User: How can a small helical binder grip a site that mixes charged side chains, exposed leucines and a loop with open backbone groups? The target is a bacterial HhH-GPD domain-containing protein, and the binder has 68 residues.

Target sequence: MKNRKNSTQIRKIENKRELHEEDLNFDYNRDLTNELDIIEEDFDENIINKIALWKLNRYPRLTDELIRRLNRIRNDEEHKEEHKKILIDLLGCSGVQLPMASTFLRFRNPRLFQIIDQHVYRLLTGYELSLPLSNSQRNKDKICEIYFRYLEDMKRKCKELEIPFEKADRILYKADKRINKDVKLKNY

Starting binder: MTLKQLYDLMIQFFSKIRRNELSPEEVKKEAKEIEKKQKEYPTPDDEDVEWYEDNFPNFVKSALEQLQ

The two are predicted to dock like this:
Amino acid sequence: MKNRKNSTQIRKIENKRELHEEDLNFDYNRDLTNELDIIEEDFDENIINKIALWKLNRYPRLTDELIRRLNRIRNDEEHKEEHKKILIDLLGCSGVQLPMASTFLRFRNPRLFQIIDQHVYRLLTGYELSLPLSNSQRNKDKICEIYFRYLEDMKRKCKELEIPFEKADRILYKADKRINKDVKLKNY
Amino acid sequence: MTLKQLYDLMIQFFSKIRRNELSPEEVKKEAKEIEKKQKEYPTPDDEDVEWYEDNFPNFVKSALEQLQ
């Protein structure tokens, strides 16, 4: 079925020889990216709005308490249960789906979290990113499982590709746009 | 207008929405003003144009839905 629909199949990245030098040069929203990349302080409303502008999609309404919880994980060195709870609560916010939630996590602690979107996911796995539509707790738990499995898969892939985990989502985003340029994304 | 000035307008717009300072009609009006300014300011490449055209309407729709 998928083969007939697209005429081409999603290509999964297998080895470092498939990476090109241009994939290492992330140029999306360069000035805003550079500004956000150097933020070490607590996120406030203004910084949250800059991240929402950087990943412009839906309007994300985060509570002040959730922002404070996000700030407390800035220096964490390993995944823990609170990170899953934060993700689940982010997914409960108006205007926040997994790609936006992962964006807040990534900018807060890029050593532990990387952005997930349709581009990066399909290049990493060979499959389309398919998420449940309803906002039930069961679906949020499934999305959380998908995301943390994605992070583990990303760690393994970074070792194979010899790229830093902290830049992996950006490198694979660029590579996917080149490698899978003829495979269209789903519109929503 | 510079790209930085456009982004500052958008950040102010987001802040007003968060603070509930805009009616639905005011959100629509300010969104149209931002879209007009974006078209007057040339973007650096085709990906930025597609990004705005695809995403800013969704952002406005999302904000309006939250004001109901």

Expert: It has to cover nonpolar surface while giving polar groups partners to replace the water they lose. In the starting model, binder helix 1 lies against the target helix bearing E45, N49 and L53, and helix 3 follows the target loop around L56 to Y59. All structures here are computed, and every verdict reflects a prediction about the interface, not a measured affinity. Each mutant is compared with the reference, the best design up to that point.

User: What do Y7→Q and S15→G do together in helix 1?

Expert: The pair is favored by the calculation, and this mutant becomes the reference. Like the tyrosine, Q7 hydrogen-bonds to target N29 and rests on L53, though it no longer reaches L32. G15 gives up serine's hydrogen bond to target E45. Elsewhere, binder D48 engages target N29 and binder F14 reaches target L56, while binder N55 loses a hydrogen bond. Neither mutation can be credited separately.

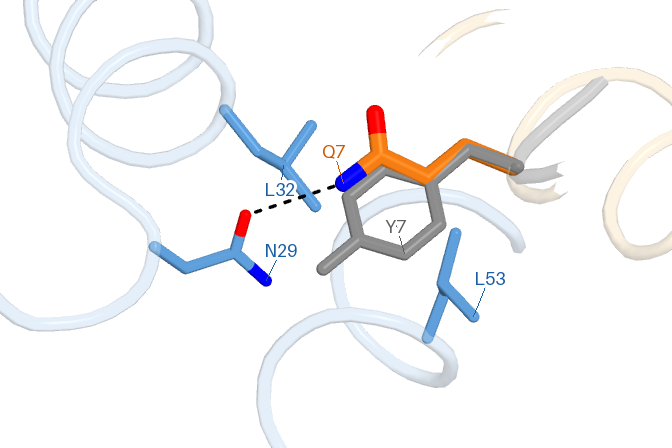
Y7→Q beside target N29, L32 and L53, with the old side chain gray, the new one orange and target residues blue. Dashes in these pictures mark polar contacts in a single prediction; only those that persist from model to model count as bonds in the text.

User: What about R19→W, further along that helix?

Expert: The calculation strongly disfavors it. R19 lies against target E45 and forms a salt bridge with it, whereas the mutant has no reliable predicted binding mode. Tryptophan cannot supply the positive charge, which may be the problem.

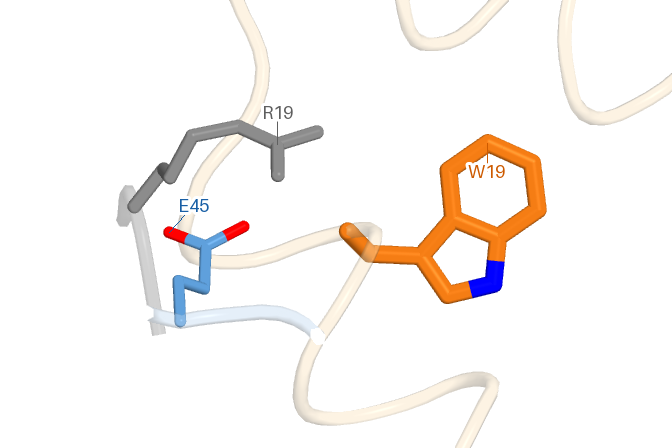
R19→W near target E45, with the mutant overlaid on the reference pose.

User: How does A63→I in helix 3 fare?

Expert: It makes no real difference, so alanine stays. A63 sits against target Y59, which the larger isoleucine only grazes. Binder F14 and R18 gain packing on that tyrosine, but backbone hydrogen bonds to the target loop are lost, and the changes may cancel.

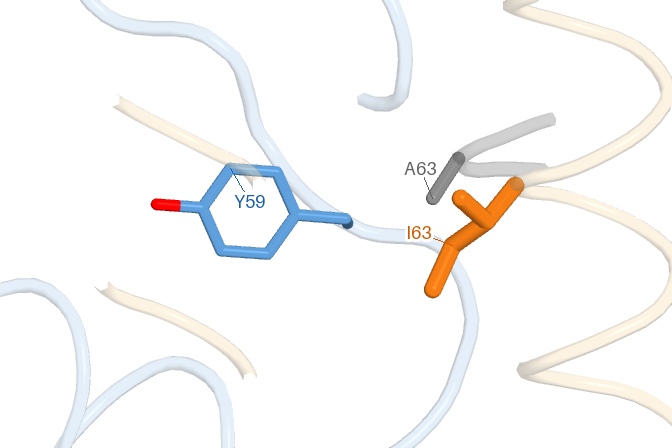
A63→I next to target Y59.

User: And R19→Y?

Expert: This is heavily disfavored. Tyrosine hardly reaches target E45, so the salt bridge disappears, and neighboring binder R18 loses its own bridge to target D64. A polar hydroxyl appears to be no substitute for arginine's charge.

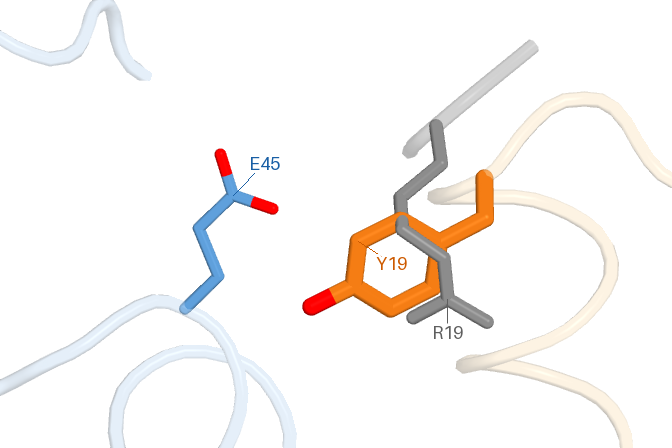
R19→Y alongside target E45.

User: What happens with S62→K in helix 3?

Expert: It is disfavored by a wide margin. S62 nestles against target R58 and Y59 and hydrogen-bonds to the backbone of Y59. With lysine, the complex cannot be modelled with confidence. A long side chain may not fit so close to the loop, and its charge would sit near that of R58.

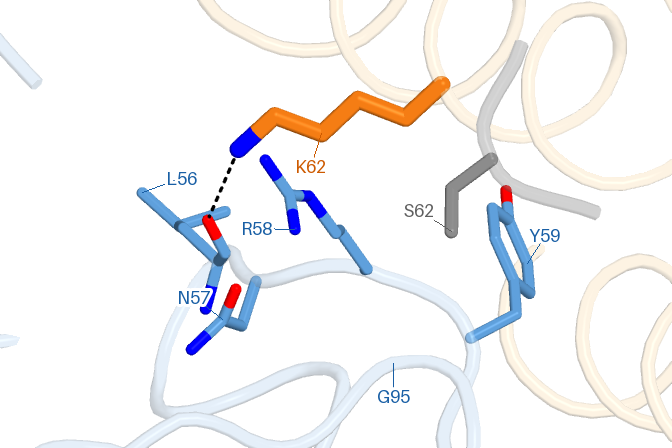
S62→K with target L56, N57, R58, Y59 and G95.

User: What does I11→R do in helix 1?

Expert: The calculation comes down firmly against it. I11 packs against target L53 and K50, a lysine whose stem offers nonpolar surface. The mutant finds no dependable placement, plausibly because arginine brings a charge into a greasy contact.

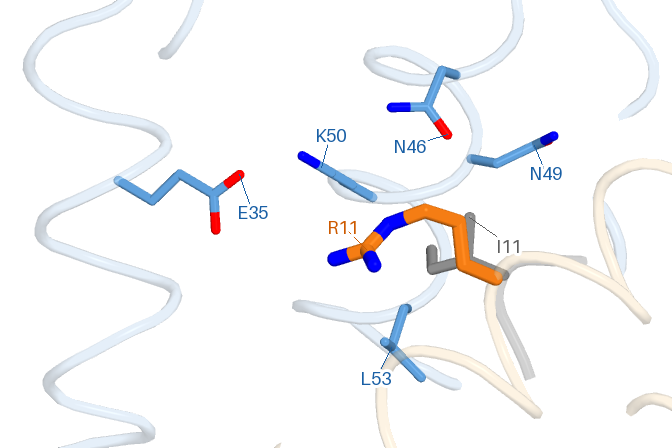
I11→R superimposed on the reference pose, among target E35, N46, N49, K50 and L53.

User: And L9→T, in the same helix?

Expert: That mutation is favored and joins the reference. Neither leucine nor threonine makes a lasting contact with the target here, so the contacts do not explain the gain.

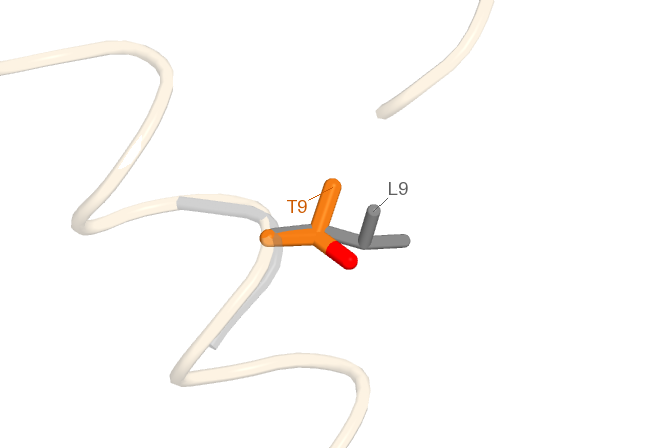
L9→T, with no target residue near enough to be drawn.

User: What comes of combining Q7→E and I11→K?

Expert: Together they are sharply disfavored. Q7's hydrogen bond to target N29 and I11's packing on target K50 and L53 give way to an uncertain pose. Both mutations put charges near L53. The lysine resembles the earlier arginine at this position, but the pair cannot show how much each contributes.

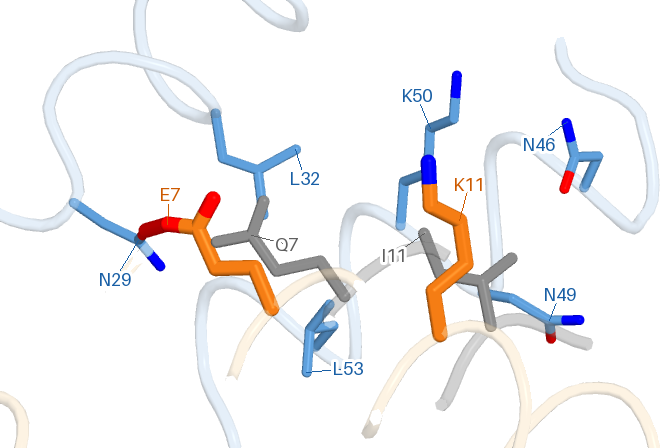
I11→K and Q7→E with target N29, L32, N46, N49, K50 and L53.

User: How about Q7→M with S62→T?

Expert: The calculation strongly disfavors this mutant. M7 touches target L32 and L53 but loses the hydrogen bond to N29. T62 keeps the hydrogen bond to the backbone of target Y59 and the contact with R58, yet no longer packs on Y59. Binder Y52 also leaves target L53. Threonine's extra methyl may disturb a close fit, though the methionine could also be responsible.

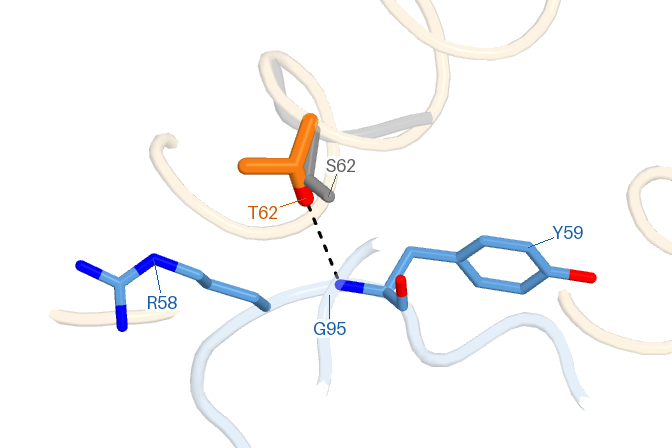
S62→T beside target R58, Y59 and G95.

User: And S62→L on its own?

Expert: It too is heavily disfavored, with no trustworthy pose. Leucine lacks serine's hydroxyl and adds bulk against target R58 and Y59. Since it is uncharged, repulsion cannot be the whole story here; limited room would fit lysine, threonine and leucine alike.

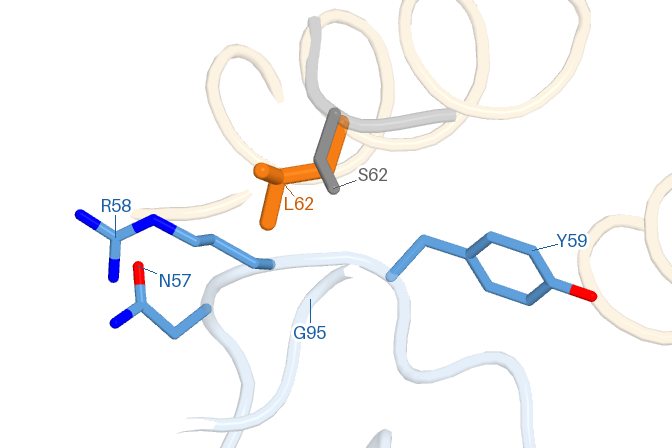
S62→L placed on the reference pose, near target N57, R58, Y59 and G95.

User: What is the outcome for I11→D?

Expert: The calculation disfavors it severely. Isoleucine's packing on target K50 and L53 is replaced by no convincing arrangement, even though aspartate could in principle pair with K50. With both signs of charge faring poorly, the position seems to need nonpolar surface.

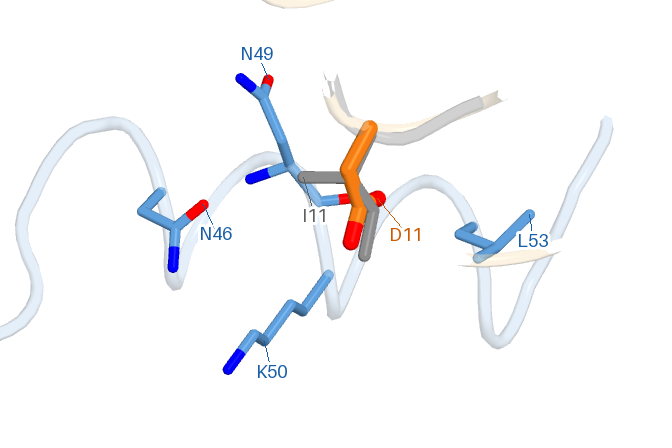
I11→D overlaid on the reference pose, with target N46, N49, K50 and L53.

User: Where does R19→E land?

Expert: Far on the disfavored side. The salt bridge to target E45 becomes a meeting of negative charges, and binder I17 and R18 lose their backbone hydrogen bonds to target R61. All the replacements tried at this position remove the positive charge, the likeliest common cause.

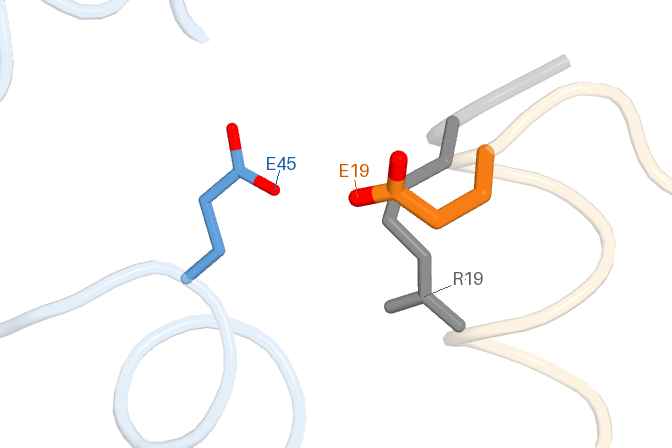
R19→E close to target E45.

User: What about N55→V in helix 3?

Expert: It is strongly disfavored. Valine packs on target L56 just as asparagine does, but further along the binder, S62 and Q66 lose their packing on target Y59. A branched side chain that suits helices poorly might shift helix 3, though the local contact reveals no cause.

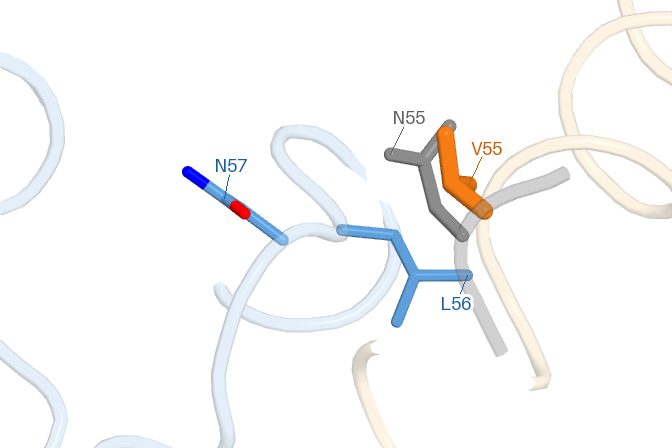
N55→V by target L56 and N57.

User: And Q38→I, in helix 2?

Expert: The calculation favors this one, making it the reference. Neither side chain has a persistent target contact. Elsewhere, binder F14 gains a backbone hydrogen bond to target Y59, and binder W51 and F59 pack on target L56 and N57 respectively, while F14 leaves L56 and binder Q66 stops packing on Y59. The effect is presumably indirect, perhaps through how the binder's helices sit together.

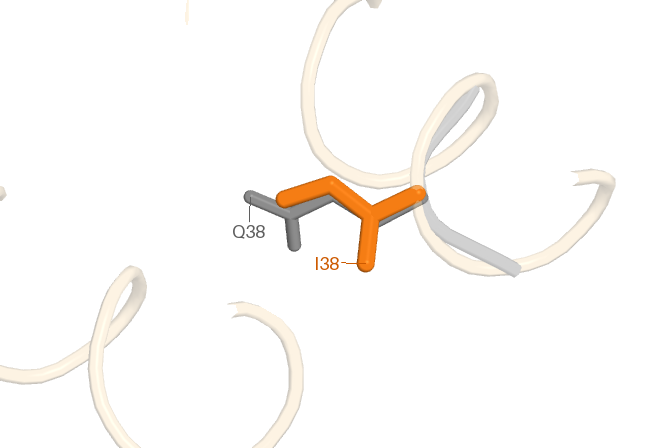
Q38→I, with no target residue close enough to show.

User: What does Q7→S do?

Expert: The result is essentially unchanged, and glutamine is kept. Serine loses the hydrogen bond to target N29 and only brushes L53. That suggests this bond is dispensable, and that its loss alone is unlikely to explain the earlier methionine-containing mutant.

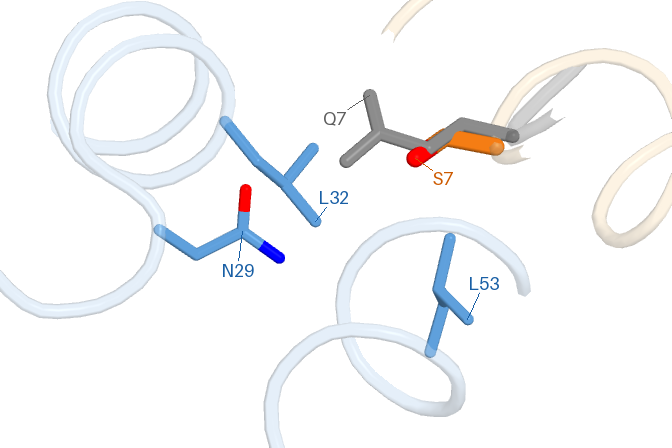
Q7→S with target N29, L32 and L53.

User: How is Y52→F in helix 3 judged?

Expert: It is neither favored nor disfavored, so tyrosine remains. Removing the hydroxyl costs a hydrogen bond to target N29, but the ring still covers target L53 and L56. The packing appears to matter more than the polar tip.

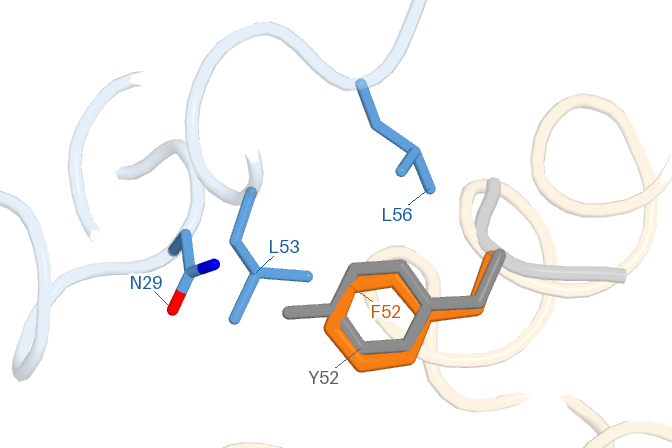
Y52→F near target N29, L53 and L56.

User: What about F14→H together with A63→G?

Expert: The combination is disfavored by a large margin. H14 keeps phenylalanine's contacts with target N49 and A52, adds a hydrogen bond to N49 and packs on Y59, but loses L53. G63 scarcely meets target Y59, and binder F59 loses packing on target N57 and P60. A more polar ring or a helix loosened by glycine could each be at fault.

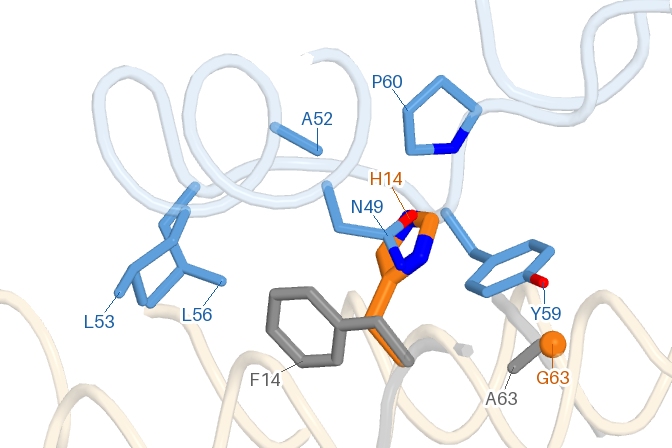
F14→H and A63→G with target N49, A52, L53, L56, Y59 and P60.

User: Which design comes out best overall?

Expert: The one carrying Y7→Q, L9→T, S15→G and Q38→I, which the calculation strongly favors over the start and models with a confident interface.

Final binder: MTLKQLQDTMIQFFGKIRRNELSPEEVKKEAKEIEKKIKEYPTPDDEDVEWYEDNFPNFVKSALEQLQ

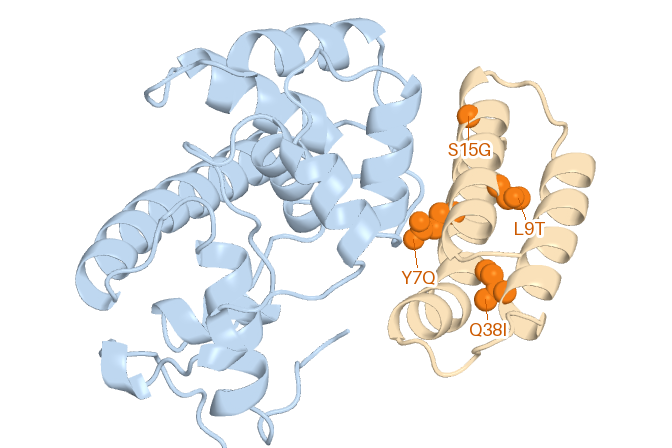
The whole final complex, with the target pale blue, the binder pale orange and side chains that differ from the start as orange spheres.

User: So what does this target want from a binder?

Expert: The predictions favor a nonpolar core with well-placed polar partners around it. Binder M10, I11, F14 and Y52 cover target L53, while W51, Y52, N55 and F59 cover target L56. Position 11 appears to need a hydrophobic side chain, and either tyrosine or phenylalanine serves at 52. On the acidic side, R19 pairs with target E45, and R18, never mutated here, with E45 and D64. Along the target loop, binder I17, R18, F59, S62 and Q66 make hydrogen bonds involving the backbone, and small, polar serine is preferred at 62.

The predictions argue against charge at binder position 11, losing the positive charge at 19, bulk at 62 and valine at 55. Serine at 7 and isoleucine at 63 are tolerated without benefit. Positions away from the interface also deserve attention, since T9 and I38 are each favored without any stable contact with the target.